# Swapping residues in a minibinder against TonB

The target was the energy transducer TonB from Muribaculaceae.

Target sequence: MTVLGNQAVFVTLPSETLSQLKTKADEIRKHLFENYDPICEFPGGNGLLKEWLSANNRIPEGYKGHERVVVLFKVQPDGEITDAKMLKQSKNEAVNEGALRLVGEMPKFRVKYYTPKKMPVGMALPIVFKDPNAIYIR

Starting binder sequence: SYLSDEEKILNYKMLIFLYENGILEKIYKGIKFDPFSEEGEEEEDLIFEQYFKENPEIYKKFVKKNQ

The two are predicted to dock like this:
């Protein structure tokens, strides 16, 4: 195995550059959010939310579509999810019922306030429903 | 619709540059991002790119600093 030392260093460090820049960007975002919005996120971040939705969404039996619905809900100061309702709904009520059930099953959100006033946070969550069987375009 | 690692690096560099030049605060007040989706990060990136298109002298400064 032959690797040019200085070129290998440049080629093998893109993840470190990403991590360093992400840290600084996140510090800037946190600084600005002290005066605007609280932190309110699924525990572990957006990647874990998308993974959790994919793993836990129960597609209605026999569903053949592909659509996106949107659930509006509130996150209370302690992280509890309340007041879930459809903001963008399907004509298929089983999809709407599934979306509301899915939101109701989510764990408490991580909430951090940078101001003394702790208002519930309104959230809009898109949820994708698609035929779990392979597409049959034949 | 998801950002690659190179696109994320560029987006973070744009965010830091805009903050250092006092511009980011104005952008954040005018537009709300969805922090729970990669769509929000993609939208943020598009907004920064649009700002640079509208402000070519600022874009040249950004490019030169990040060569």
């Amino acid at each position: 195995m032959t690797v040019l030392g200085n070129q290998a260093v440049f080629v093998t460090l893109p993840s470190e550059t990403l991590s360093q820049l992400k840290t600084k960007a996140d510090e800037i975002r946190k600084h600005l959010f002290e005066n605007y919005d609280p932190i309110c996120e699924f525990p572990g971040g957006n990647g874990l939310l998308k993974e959790w939705l994919s793993a836990n969404n129960r597609i209605p039996e026999g569903y053949k579509g592909h659509e996106r619905v949107v659930v509006l809900f509130k996150v209370q100061p302690d992280g509890e999810i309340t007041d879930a309702k459809m903001l963008k709904q399907s004509k298929n009520e089983a999809v709407n019922e599934g979306a509301l059930r899915l939101v109701g099953e989510m764990p408490k959100f991580r909430v951090k306030y940078y101001t003394p006033k702790k208002m519930p946070v309104g959230m809009a969550l898109p949820i994708v429903f698609k035929d779990p069987n392979a597409i049959y375009i034949r | 619709s998801y950002l690659s690692d190179e696109e994320k690096i560029l987006n973070y560099k744009m965010l830091i540059f805009l903050y250092e030049n006092g511009i980011l605060e104005k952008i954040y007040k005018g537009i709300k991002f969805d922090p729970f989706s990669e769509e929000g990060e993609e939208e943020e990136d598009l907004i920064f790119e649009q700002y640079f298109k509208e402000n070519p002298e600022i874009y040249k400064k950004f490019v030169k600093k990040n060569q």

Nothing here was measured: every structure and every outcome is a computed prediction.

1. The first step combined K8L and Y12F in binder helix 1. K8 had grazed target L18, while Y12 had rested against target L18, L21, K22 and A25. Predicted affinity was lower, and the starting design remained the current lead. The variant could not be placed reliably on the target, so its contacts offered no explanation.

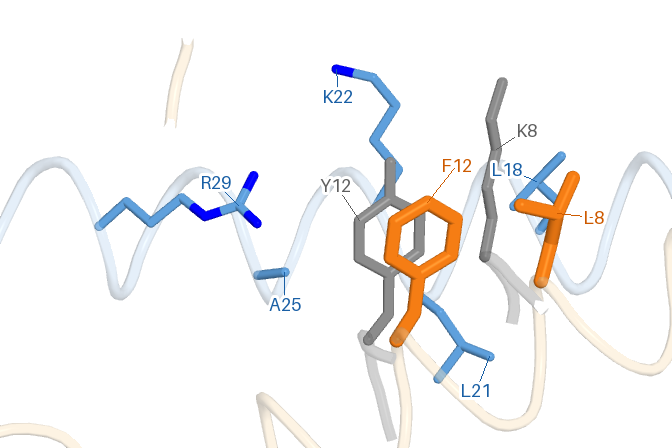
K8L and Y12F laid onto the earlier pose, with old side chains gray, new ones orange, and target L18, L21, K22, A25 and R29 blue. These views use one predicted model apiece and draw its polar contacts as dashes; the description keeps to bonds found in a majority of the models.

2. Y12R replaced the same tyrosine, and E20M replaced a glutamate that had formed a salt bridge with target K24. The result was a predicted loss, again with no dependable pose. Putting a charge beside the target's leucines and removing an ion pair were both plausible costs.

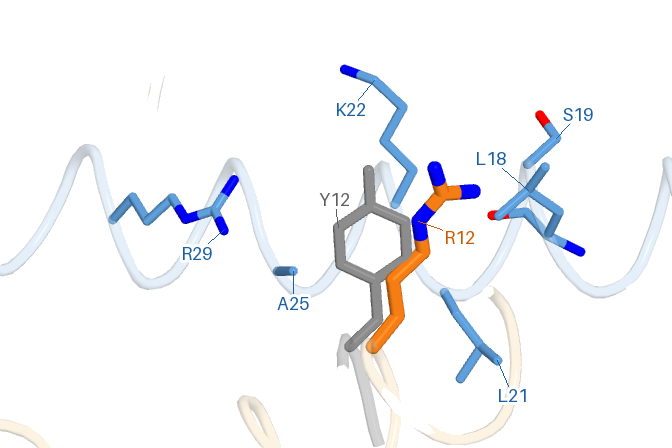
Y12R superimposed on the earlier pose, near target L18, L21, K22 and A25.

3. G30S changed a helix 2 residue with no stable target contact, and K32Q changed a loop residue that had brushed target D37. Predicted affinity was far higher, and this variant became the current lead. The backbones of S30 and Q32 both hydrogen-bonded to that of target G122. Q32 also lay against target P38 and C40 and hydrogen-bonded to the backbone of target I39 and C40. Satisfying these exposed backbone groups probably anchored the loop, though neither swap was tested alone.

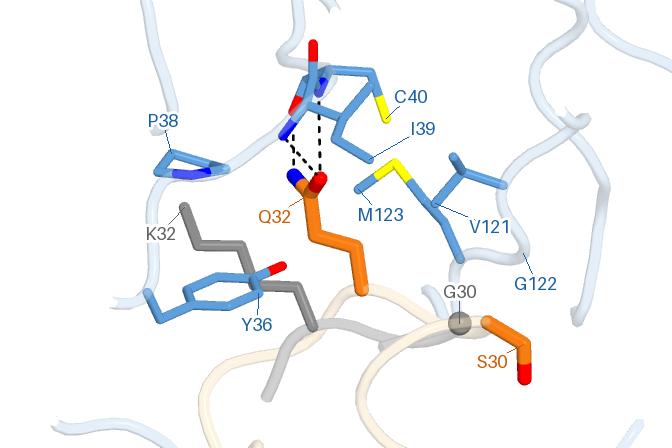
G30S and K32Q near target P38, I39, C40 and G122, with the old binder laid onto the new pose.

4. L15N, E25K and E41F each altered a different binder helix. L15 had nestled against target A25, I28 and R29, E25 had touched target L32, and E41 had just reached target R29. A large predicted loss followed. No trustworthy pose emerged, but a polar asparagine may have been a poor substitute for leucine on a largely nonpolar patch.

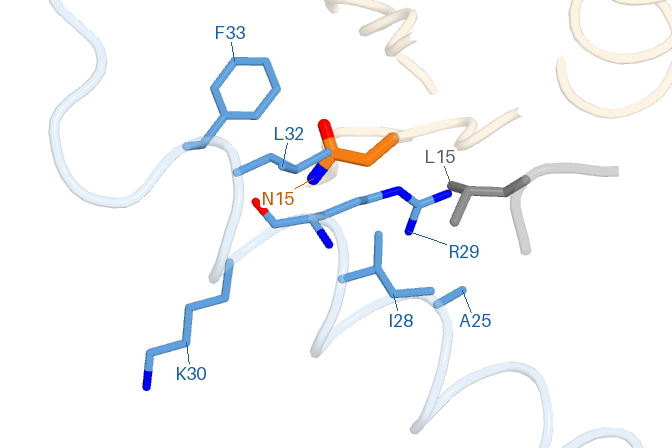
L15N overlaid on the earlier pose, beside target A25, I28 and R29.

5. I31H was a single swap at a binder loop residue that leaned on target G122. It lowered predicted affinity. Histidine still touched G122, so the contacts did not explain the loss. Isoleucine's branched, nonpolar side chain may have supported the loop's shape better.

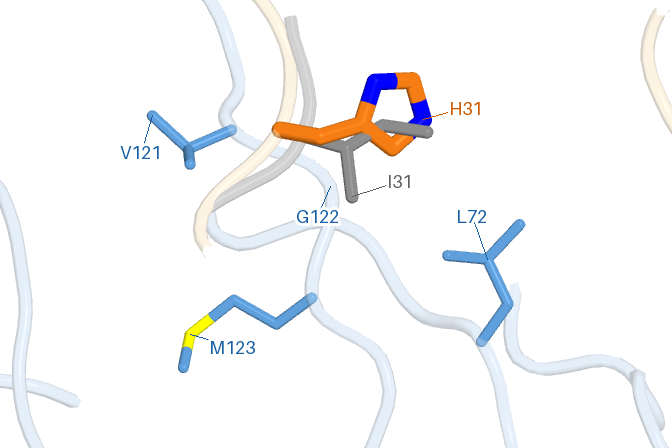
I31H beside target L72, V121, G122 and M123.

6. I31H was next paired with E43K, at a helix 3 residue that had contacted target A124. Predicted affinity fell below that of the current lead. The binder shifted, neither new residue held a contact, and the hydrogen bonds from binder S30 to target G122 and binder Q32 to target I39 disappeared. Since I31H alone had not moved the binder, the lysine probably contributed to the shift.

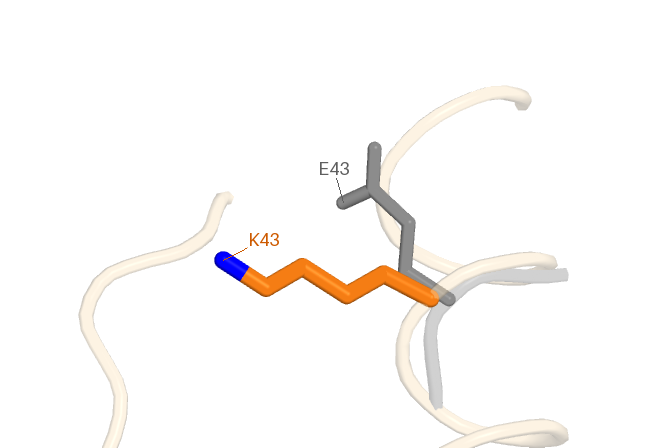
E43K with the old binder laid onto the new pose and no target residue near enough to draw.

7. L15Y enlarged the binder residue facing target A25, I28 and R29, while E42R reversed a helix 3 charge that had paired with target R68 and K88. The predicted loss was large. Y15 kept those neighbors and hydrogen-bonded to target R29, but R42 found no partner, and the binder moved, separating its S30 and I31 from target G122. Crowding at position 15 or repulsion at 42 could have outweighed the added bond.

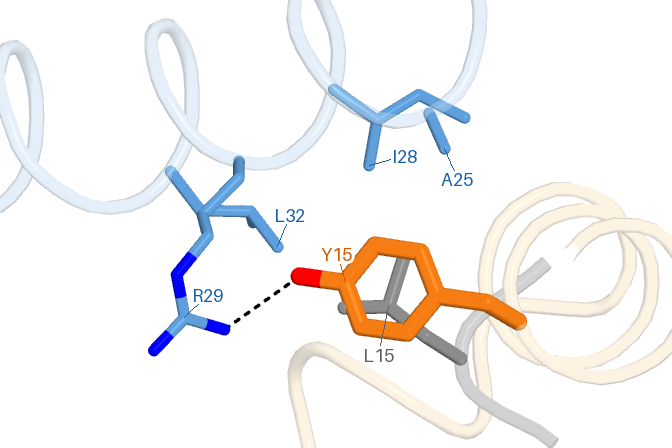
L15Y among target A25, I28, R29 and L32.

8. This step made I9L in helix 1 and E39N and E42P in helix 3. I9 had sat against target L18 and L21, E39 had skimmed target R68 and P126, and E42 had bridged to target R68 and K88. Predicted affinity came out lower. L9 preserved the packing, but N39 and P42 were disengaged, and binder F36 picked up target L49, L125 and P126. Lost charge pairing and a helix-disrupting proline were plausible causes.

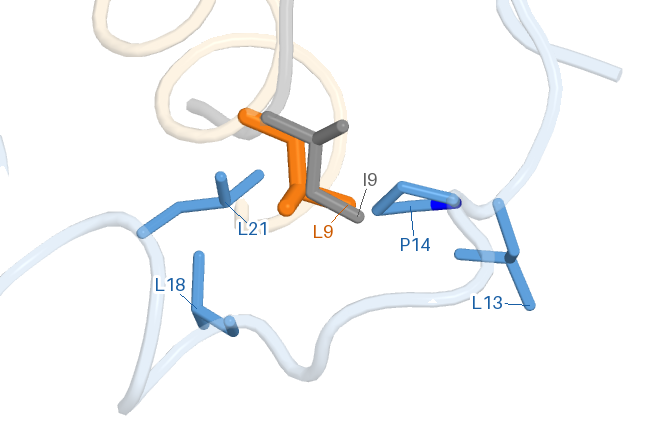
I9L near target L13, P14, L18 and L21.

9. I31S and F36V shrank two binder loop residues. I31 had touched target G122, and F36 had covered target R29, K30 and F33. Predicted affinity dropped sharply. In a shifted pose, S31 made a backbone hydrogen bond to target K112, V36 retained only target F33, and binder S30 lost its bond to target G122. The larger hydrophobic side chains had probably helped hold the loop in place.

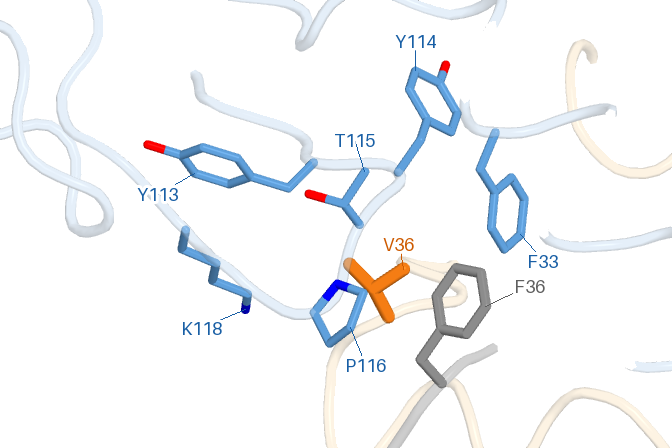
F36V near target F33, Y113 and Y114, with the old binder laid onto the new pose.

10. E57D shortened a helix 4 glutamate that had no lasting contact with the target. Predicted affinity was essentially unchanged, and the swap was not kept. Aspartate made no contact either, as expected for a conservative change away from the interface.

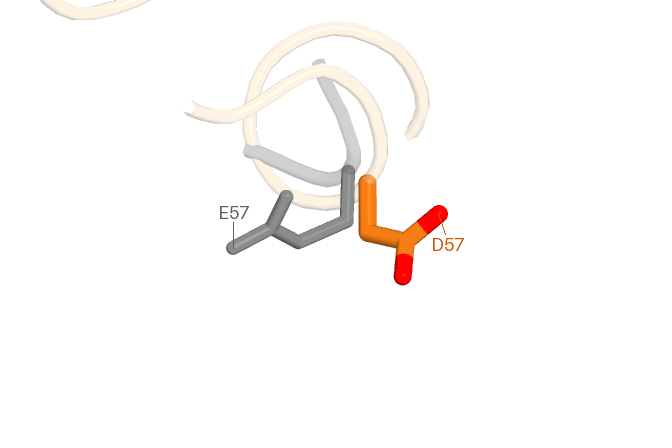
E57D, with no target residue close enough to show.

11. E43L replaced the helix 3 glutamate lying against target A124. It produced a large predicted gain and was carried into the current lead. L43 packed against target V70 and P126, and binder E39 settled against target R68, although binder E41 came near the like-charged target D26. This lone swap suggested that the patch suited a hydrophobic side chain much better than a charge, which is costly to strip of water.

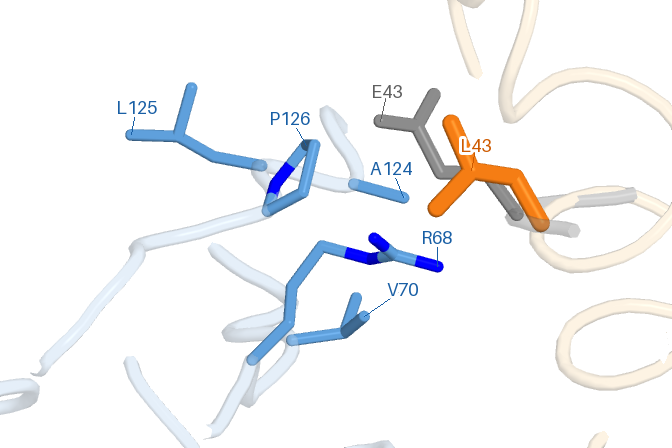
E43L facing target R68, V70, A124 and P126.

12. D5Y, L24K and E54Y came together. D5 had touched target L18, L24 in helix 2 had met target L32, and E54 in helix 3 had formed a salt bridge with target K85. Predicted affinity was much lower. Y5 and K24 kept the same partners, but Y54 made no stable contact, and binder I9 left target L18. The broken salt bridge and a charge pressed against leucine may both have contributed.

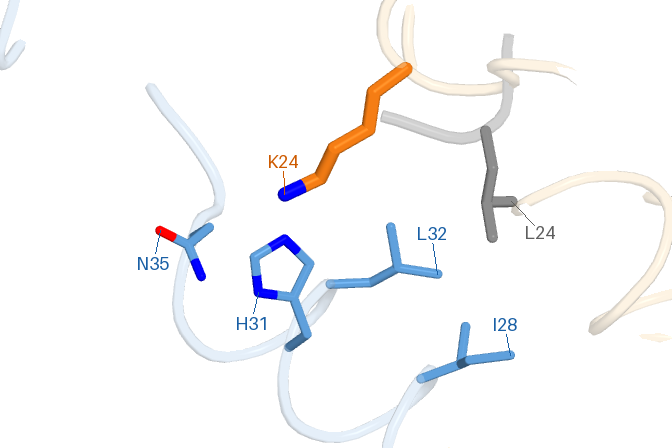
L24K beside target I28, H31, L32 and N35.

13. I16F and Y19F in helix 1 were joined by E42R. I16 had contacted target K24, Y19 had spanned target I28, H31 and L32, and E42 had paired with target R68 and K88. Predicted affinity stayed about level, so the current lead stood. F16 spread over target L21, K24, A25 and I28, while F19 kept only I28 and R42 lost the salt bridges. Gains and losses may have canceled, or E42 may have mattered little. Either way, E42R did not always bring a loss like that in step 7.

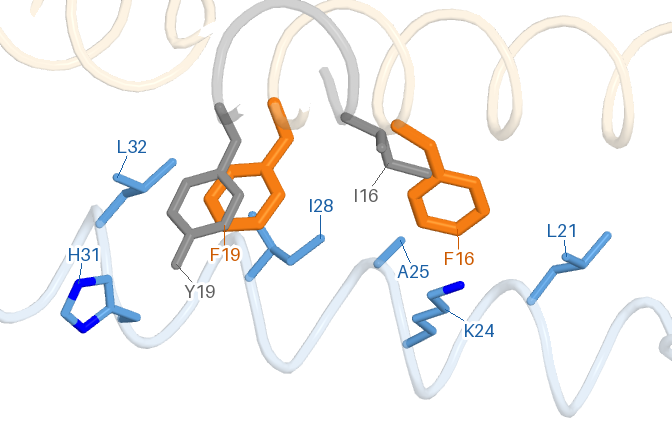
I16F and Y19F along target L21, K24, A25, I28, H31 and L32.

14. L24Y altered a binder contact with target L32, and E44S replaced a helix 3 glutamate salt-bridged to target R29. Together they gave a predicted loss. Y24 reached target I28 as well as L32, but S44 hardly met R29. The extra packing apparently did not repay the missing ion pair.

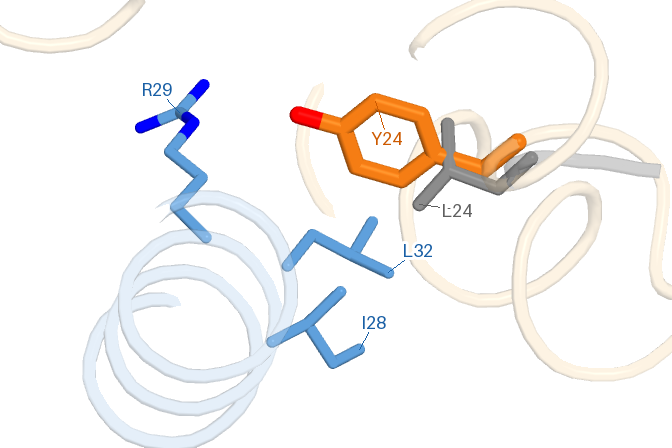
L24Y near target I28, R29 and L32.

15. L24S, Y28Q and F36L changed helix 2 and the following loop. L24 had rested on target L32, Y28 on target L32 and F33, and F36 on target R29, K30 and F33. The step ended in a large predicted loss. The pose moved, and although S24 and Q28 still touched L32 and Q28 hydrogen-bonded to target Y36, L36 only grazed the target. Reduced hydrophobic coverage of the target helix was a likely cause.

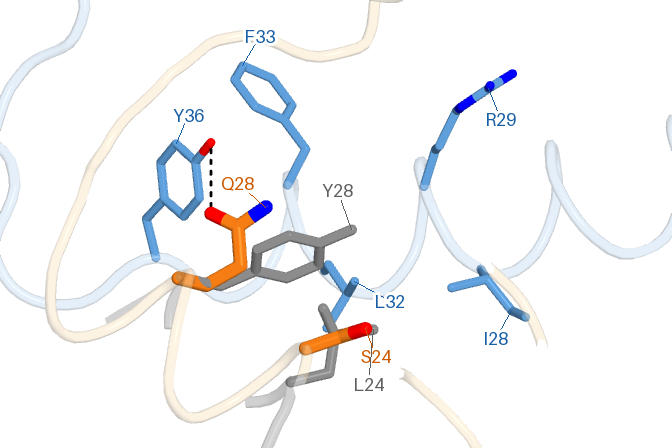
L24S and Y28Q beside target I28, L32, F33 and Y36.

16. E39W and L43W placed tryptophans in helix 3, where E39 had contacted target R68 and L43 had contacted target V70 and P126. Predicted affinity was far lower. W39 lay against target R68 and P126, but W43 reached only P126, and binder F36 lost target F33. Tryptophan may have been too bulky for leucine's place, and removing an acid beside R68 may also have hurt.

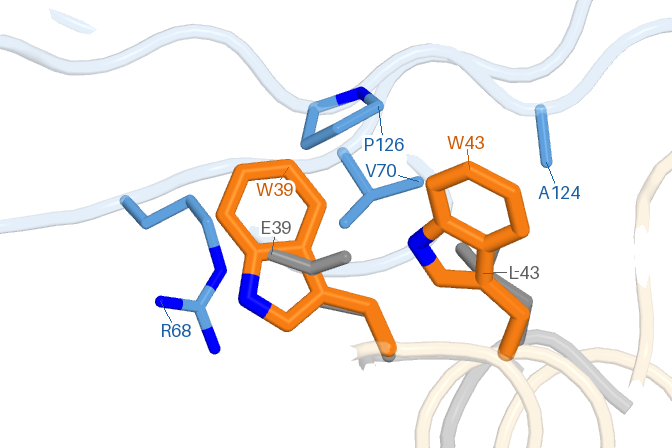
E39W and L43W near target R68, V70, A124 and P126.

17. S37T in the loop accompanied E49K and Q50E in helix 3. Neither S37 nor E49 had held a target contact, while Q50 had leaned on target L87. Predicted affinity was higher, making this the current lead. E50 kept L87 and added a salt bridge to target K85, while T37 and K49 stayed unengaged. Elsewhere, binder Y2 met target R68, and binder Q32 stopped packing against target C40. The new ion pair was the most direct explanation, though the swaps were not separated.

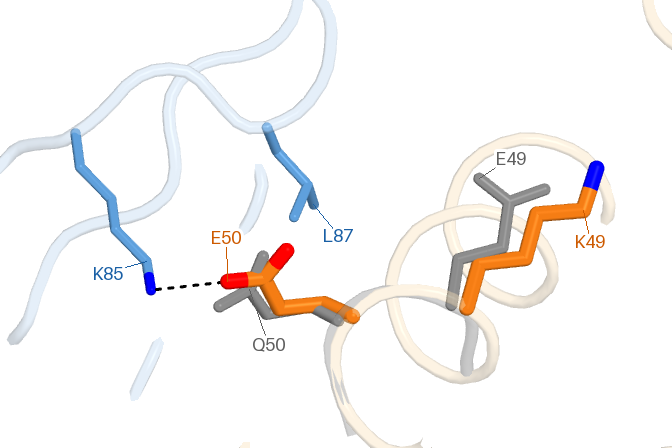
Q50E and E49K with target K85 and L87.

The best design was that of step 17, carrying G30S, K32Q, S37T, E43L, E49K and Q50E. Its predicted affinity was far higher than the starting design's, and its interface was modelled with confidence.

Final binder sequence: SYLSDEEKILNYKMLIFLYENGILEKIYKSIQFDPFTEEGEELEDLIFKEYFKENPEIYKKFVKKNQ

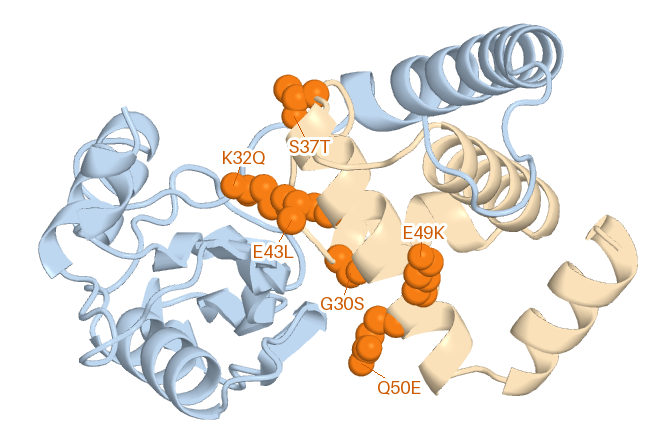
The whole final complex, with the target pale blue, the binder pale orange, and side chains that differ from the start as orange spheres.

Along the target helix from L18 to F33, the predictions favored broad hydrophobic and aromatic coverage, supplied by binder I9, Y12, L15, I16, Y19, L24, Y28 and F36. Variants that put small, polar or charged residues there fared worse, though always with several swaps at once.

The largest predicted gains came at two other sites. Binder S30 and Q32 supplied hydrogen bonds to the target backbone at G122, I39 and C40, with isoleucine preferred between them at 31. Binder position 43 favored a medium-sized aliphatic side chain, leucine, against target V70, A124 and P126.

Around these sites, the predictions favored acids facing the target's basic residues: binder E39 with target R68, E41 and E44 with target R29, E50 and E54 with target K85, and, less decisively, E42 with target K88. They argued against charge or great bulk at position 43, against thinning the loop's hydrophobic residues, and against new contacts that came at the price of displacing the loop from the target backbone.